Scientist: An arginine sits in a loop of this site, right beside a tryptophan. The target is a bacterial 2'-5' RNA ligase: MRRIIAHAIRGEAKIAHEAITRDLAEKFDSFPIHERIPPHLTLKRWFELDEQGVDALYKTLDAFAASQKQSHYSLSGFGNFGEGVIYVDVVPSAKMLQSEVALLDVLRKVEGMTFDEFDKGSDFHFHATVAMRALKPFDFNQIWNYLKTVPQPDFKMKFDNIAVFKKPVDVWEVERIWELSS

The starting design, our first baseline, is a 70-residue minibinder: MPPFSPSDLEEMQEAYRSGDWDEFRKRMKAFFERFGLDFGSGATEFAIIEFLEINIDDLLALFRDLLEDQ

In silico complex, binder last:
């Protein structure tokens, strides 16, 4: 079973992100992100673990969440990575970036945990994808110009949680959320 | 005609089945670049590869459909 570790986007920002992705899929036939995965910021790319590895992961995240303080980020407008990706942009705090590095450091100690070149911590550009052209093509200019006409995302957020998401079949689910220390 | 031969698609699936993730990503990038998706580098490449891997079952279904349509 595939898993990722992510920050769960909650509250009004979750509702807004889901509404944006639904609207784009309905108007432009883009990939229906809102049906496949809850709003999130990826912290650790996909991995698979056996039952012992999952138990060790949970103990590691229990300890991490107990010691790691909350921080801040903002969701601010739309960005793009060329014509292939459109996202809600993320402005992280320095503390949030340090938490990402610290998370990856403790995860390296989990037996069976796999890492790749994209698990780099502080070099990571956080983003909340709303359109991706790879699996369902779209006209970039149509979507981009449309997004200029809708309310721009503007949310002050707490980096207050980490979560394990799992993909049991076709849809990602939140398996467990850990609240970070206040 | 697809821009890839049937053997290109089969090699991509074999890399996935064998767990050769570096080879799978390399072939996946080459496939989508022929359809005009520019992976670029840095954050762009990370975002596109992550999205494809999060939606791996949709990607594998696309490959299967292309092989069956040959």
């Amino acid at each position: 079973m595939r898993r990722i570790i992510a920050h769960a986007i909650r509250g009004e920002a979750k509702i807004a992100h889901e509404a944006i992705t639904r609207d784009l899929a309905e108007k432009f036939d883009s990939f229906p992100i809102h049906e496949r995965i809850p709003p999130h910021l990826t912290l650790k790319r996909w991995f698979e673990l056996d039952e012992q590895g999952v138990d060790a992961l949970y103990k590691t995240l229990d300890a991490f969440a107990a010691s790691q303080k909350q921080s801040h980020y903002s969701l601010s407008g739309f960005g793009n990575f060329g014509e292939g990706v459109i996202y809600v942009d993320v402005v992280p705090s320095a503390k949030m970036l340090q938490s990402e590095v610290a998370l990856l450091d403790v995860l390296r100690k989990v037996e069976g945990m796999t890492f790749d070149e994209f698990d780099k911590g502080s070099d990571f550009h956080f983003h909340a994808t709303v359109a991706m052209r790879a699996l369902k093509p779209f006209d970039f200019n149509q979507i981009w110009n449309y997004l200029k006409t809708v309310p721009q995302p503007d949310f002050k957020m707490k980096f207050d949680n980490i979560a394990v998401f799992k993909k049991p079949v076709d849809v990602w689910e939140v398996e467990r959320i850990w609240e970070l220390s206040s | 005609m697809p821009p890839f031969s049937p053997s290109d698609l089969e090699e991509m699936q074999e890399a996935y089945r064998s767990g050769d993730w570096d080879e799978f990503r390399k072939r996946m990038k080459a496939f989508f670049e022929r359809f005009g998706l520019d992976f670029g580098s840095g954050a762009t490449e990370f975002a596109i590869i992550e999205f494809l891997e999060i939606n791996i079952d949709d990607l594998l279904a696309l490959f299967r459909d292309l092989l069956e349509d040959q």

Colleague: All structures and outcomes here are computed predictions, not measurements.

Scientist: If you changed the binder's isoleucine 54 to asparagine, what would you anticipate?

Colleague: Essentially the same predicted binding, so the baseline stays. In helix 3, Ile54 rests against target Ile37 and Trp172. Asparagine loses Ile37, keeps Trp172 and adds a backbone hydrogen bond to target Lys167, whose salt bridge with binder Asp57 disappears. These shifts may cancel.

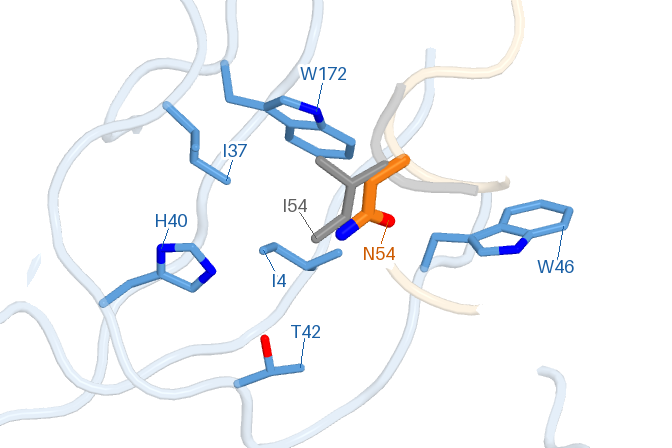
Isoleucine 54 to asparagine, with the old side chain gray, the new one orange, and target residues, including Ile37 and Trp172, blue. Each close-up shows one of several predicted models, with close polar atoms joined by dashes; a bond that most other predictions lack is treated as absent in the text.

Scientist: What happens to affinity on changing phenylalanine 46 to tyrosine?

Colleague: Predicted affinity falls sharply, with no reliable placement of the binder. Phe46, in helix 3, touches target Phe118 and makes a backbone hydrogen bond to Arg45. The added hydroxyl may lack room or a partner.

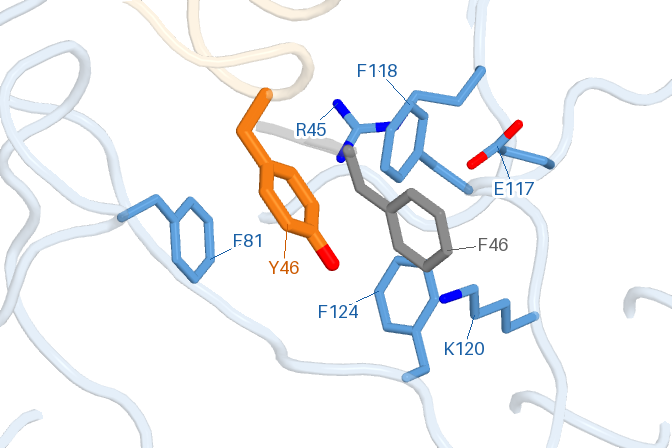
Phenylalanine 46 to tyrosine, with target Arg45, Phe118 and Phe124.

Scientist: Does changing threonine 44 to phenylalanine and leucine 52 to tyrosine leave binding unchanged?

Colleague: No, modelled binding drops steeply, and the fit becomes uncertain. In helix 3, Thr44 meets target Phe81, and Leu52 meets target Ala134 and Leu135. Either ring might crowd its neighbours, but this mutant cannot separate them.

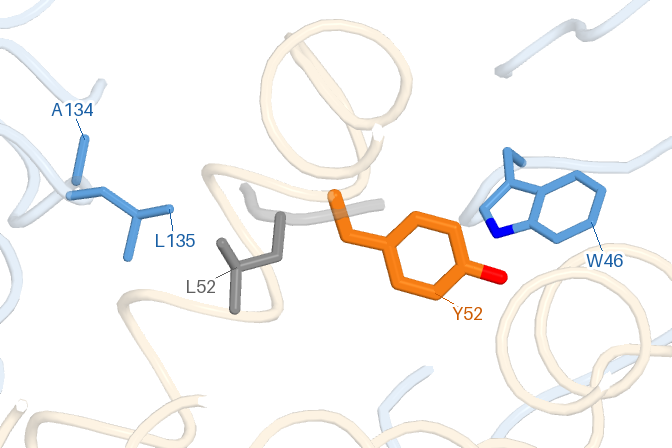
Leucine 52 to tyrosine, with target Trp46, Ala134 and Leu135.

Scientist: What would you expect from leucine 52 to glutamate?

Colleague: A large predicted decline, without a dependable bound structure. A charge probably suits the small nonpolar patch at target Ala134 and Leu135 much less than leucine does.

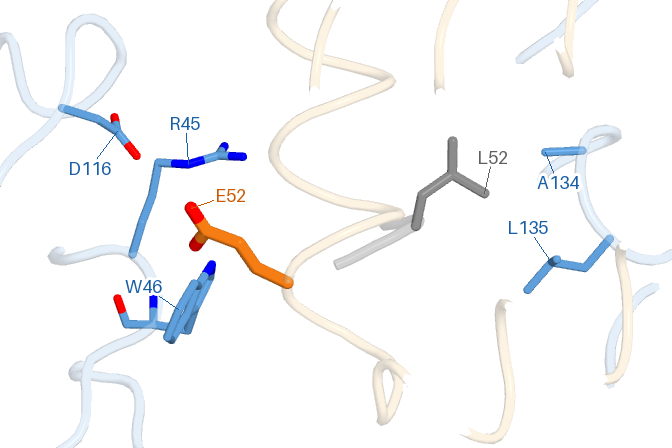
Leucine 52 to glutamate, overlaid on the baseline pose, with target Ala134 and Leu135.

Scientist: How does affinity respond to aspartate 58 to glutamine?

Colleague: It is predicted to plunge, leaving the new contacts uncertain. Asp58, in helix 4, touches target Phe31 and forms a salt bridge with Arg36. Glutamine is longer and neutral, so losing that charge pair is a plausible cause.

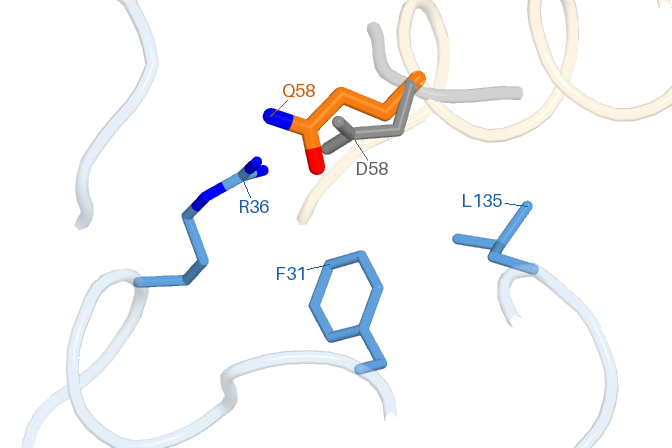
Aspartate 58 to glutamine, overlaid on the baseline pose, with target Phe31 and Arg36.

Scientist: Is binding unchanged by asparagine 55 to tyrosine?

Colleague: No, computed binding goes far down, and the binder finds no clear position. Asn55 lies against target Phe31 from the loop between helices 3 and 4. That short turn may not accommodate a bulky ring.

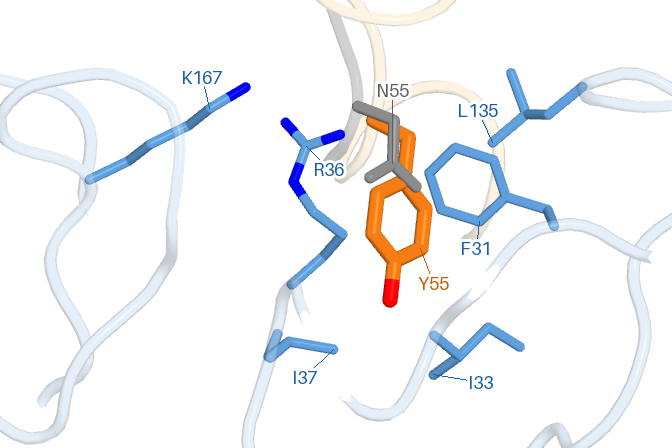
Asparagine 55 to tyrosine, with target Phe31, Ile33 and Arg36.

Scientist: If you tried glutamate 45 to phenylalanine, what would you anticipate?

Colleague: A steep predicted decline, with no trustworthy arrangement. The binder's Glu45, in helix 3, touches target Phe118 and sits near the similarly charged Glu117. Trading repulsion for aromatic packing looks attractive, so the contacts don't explain this.

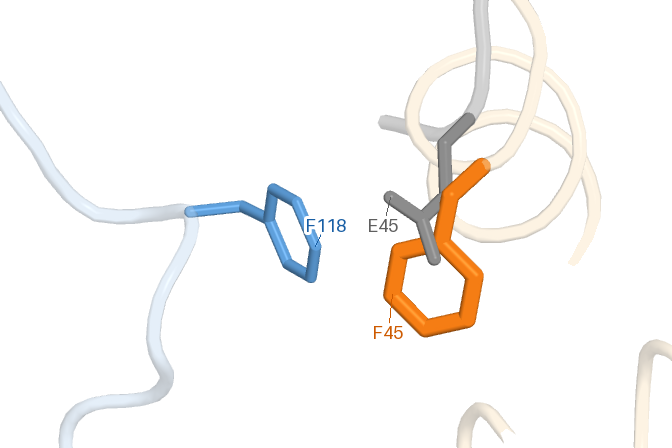
Glutamate 45 to phenylalanine, with target Phe118.

Scientist: What happens with glutamate 45 to valine?

Colleague: Expected affinity falls heavily, and placement is again uncertain. Both small and large hydrophobic replacements suffer, suggesting that glutamate's charge or polarity matters.

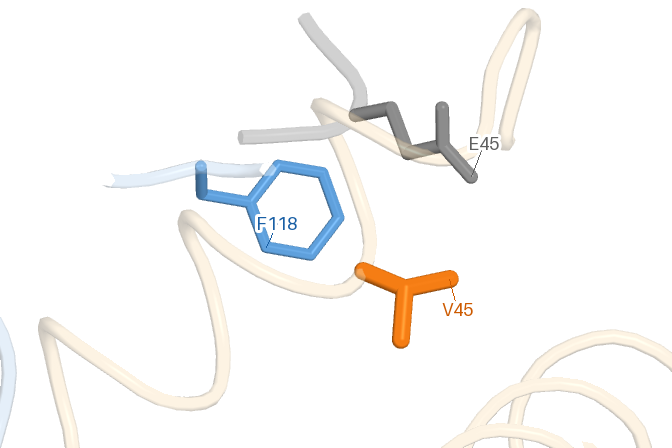
Glutamate 45 to valine, overlaid on the baseline pose, with target Phe118.

Scientist: Does isoleucine 54 to aspartate leave binding as it is?

Colleague: No, predicted binding is far weaker, with no settled fit. Similarly sized asparagine is tolerated, so the likely trouble is a negative charge where isoleucine meets target Ile37 and Trp172.

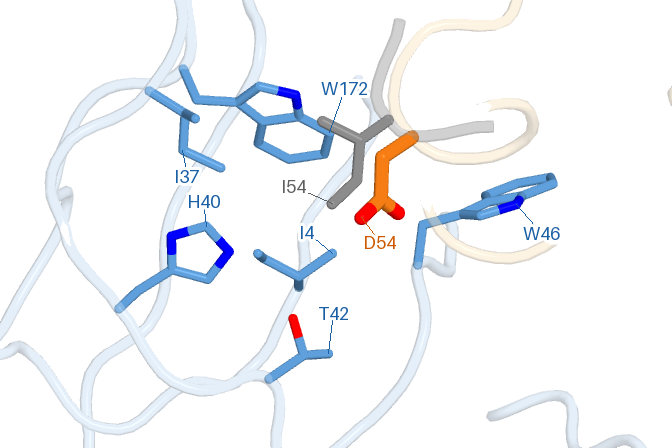
Isoleucine 54 to aspartate, with target Ile37 and Trp172.

Scientist: What would you anticipate from leucine 52 to asparagine?

Colleague: A large decline in modelled binding, and an unresolved interface. Neutral asparagine suffers as glutamate does, which points to lost hydrophobic contact with target Ala134 and Leu135 rather than charge alone.

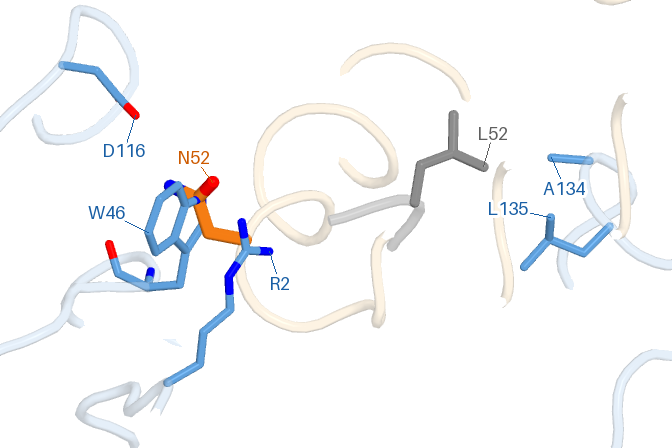
Leucine 52 to asparagine, overlaid on the baseline pose, with target Ala134 and Leu135.

Scientist: What happens to affinity with glutamate 50 to aspartate?

Colleague: Predicted affinity rises, and this mutant becomes the baseline. Glu50, in helix 3, hydrogen bonds to target Thr42 and leans on Arg45. Aspartate gives up Thr42 but forms a salt bridge with Arg45, so the shorter side chain may position its charge better.

Elsewhere, binder Phe46, Ala47 and Asp58 gain packing against target His127, Val85 and Arg36, respectively. Binder Phe46 loses its backbone hydrogen bond, and Glu53 and Ile54 lose packing against target Trp46 and Ile37.

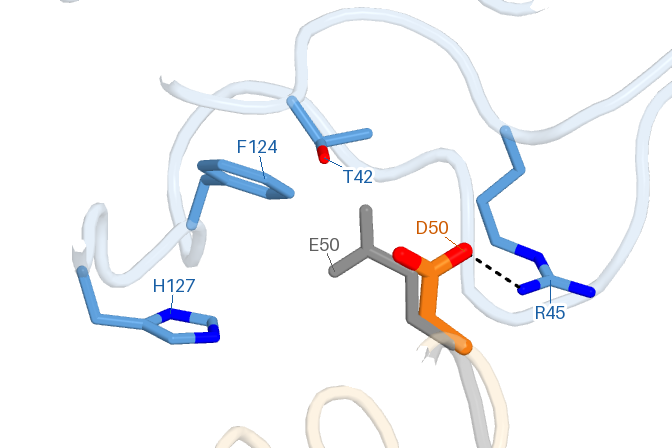
Glutamate 50 to aspartate, with target Thr42, Arg45 and His127.

Scientist: Do glutamate 53 to histidine and isoleucine 54 to tyrosine together leave binding unchanged?

Colleague: No, computed binding drops greatly, with no convincing docked position. Glu53, in helix 3, forms a salt bridge with target Arg45 and a hydrogen bond with Trp46, while Ile54 lies against target Trp172. Lost charge pairing, crowding or both could be responsible.

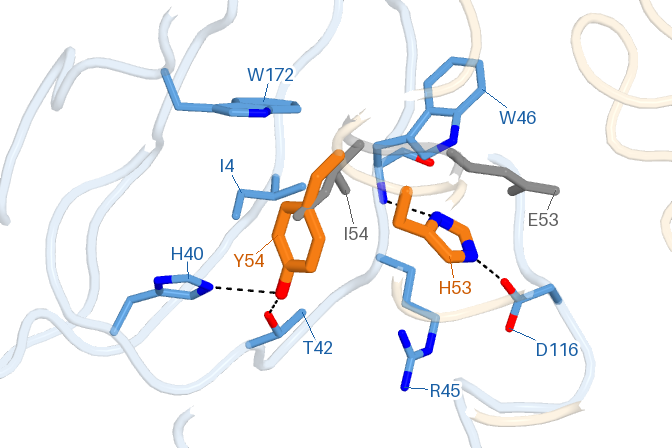
Glutamate 53 to histidine and isoleucine 54 to tyrosine, with target Arg45, Trp46 and Trp172.

Scientist: If you tried isoleucine 49 to tyrosine, what would you expect?

Colleague: A decline in predicted binding. Either side chain reaches target Phe118 from helix 3, though in the mutant binder Asp58 loses its packing against target Arg36. The larger ring may nudge the binder out of alignment.

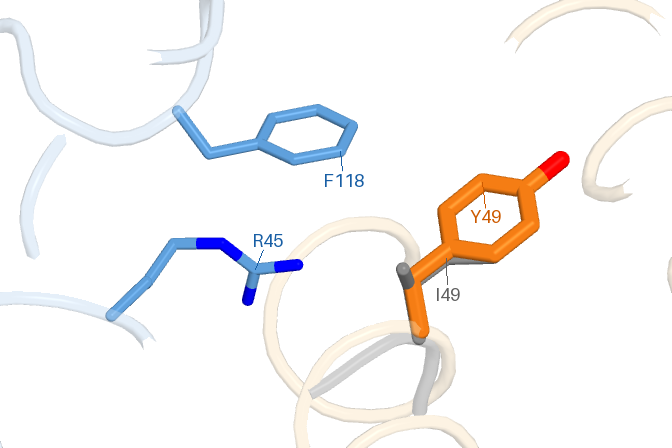
Isoleucine 49 to tyrosine, with target Arg45 and Phe118.

Scientist: How does affinity respond to phenylalanine 51 to isoleucine?

Colleague: Modelled affinity falls a long way, and the complex is poorly defined. From helix 3, Phe51 spans target Phe31, Ile33, Met132 and Leu135. Isoleucine is also hydrophobic, but probably too short to fill that pocket.

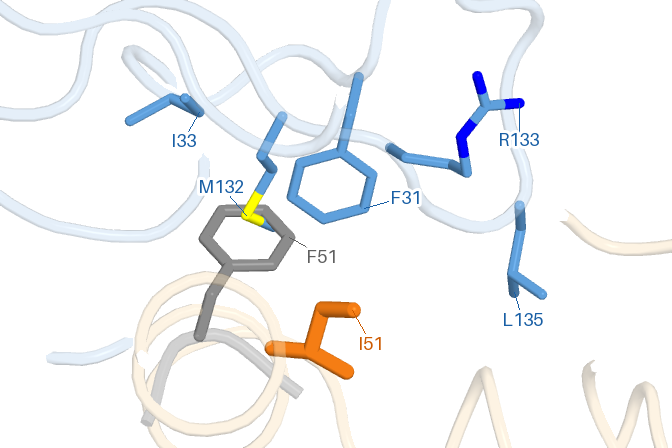
Phenylalanine 51 to isoleucine, with target Phe31, Ile33, Met132 and Leu135.

Scientist: Is binding unchanged by tryptophan 21 to arginine together with leucine 62 to phenylalanine?

Colleague: No, predicted binding goes up, and both changes are kept. In helix 2, Trp21 only grazes target Arg2. Arginine forms a salt bridge with target Asp116 and a hydrogen bond to the backbone of Trp46, despite the target's nearby Arg45. In helix 4, Phe62 settles against target Leu135, which leucine hardly reaches. Either change, or both, could supply the gain.

Meanwhile, binder Phe46 and Asp50 pick up target Thr42, and Ile54 regains target Ile37. Backbone hydrogen bonds to target Arg133 and Lys167 disappear, as does binder Ala47's contact with target Val85.

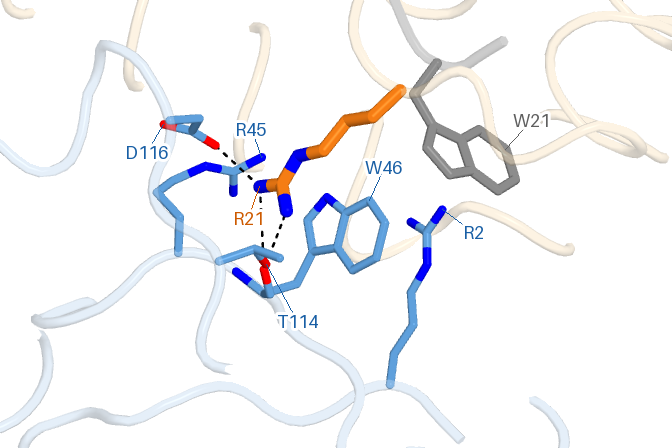
Tryptophan 21 to arginine, with target Arg45, Trp46 and Asp116.

Scientist: Which design comes out best?

Colleague: The one carrying Arg21, Asp50 and Phe62, predicted to bind far better than the start: MPPFSPSDLEEMQEAYRSGDRDEFRKRMKAFFERFGLDFGSGATEFAIIDFLEINIDDLLAFFRDLLEDQ

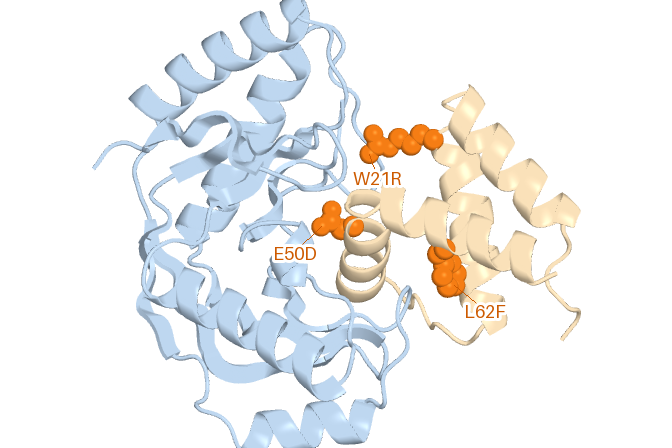
The final complex, with the target pale blue, the binder pale orange and the changed side chains as orange spheres.

Scientist: So what does this target want from a binder?

Colleague: The predictions favor a hydrophobic face on helix 3: Phe51 in the pocket around target Met132, Leu52 against target Ala134 and Leu135, and Phe46 and Ile49 against target Phe118. Around it they favor matched charges, with binder Asp50 and Glu53 at target Arg45, and binder Asp58 at target Arg36. The binder's Arg21 and Phe62 are supported only as a pair.

They disfavor tyrosine at binder positions 46, 49 and 55, polar residues at 52, isoleucine at 51, glutamine at 58, and hydrophobic replacements for Glu45. Position 54 accepts isoleucine or neutral asparagine, but aspartate is best avoided there.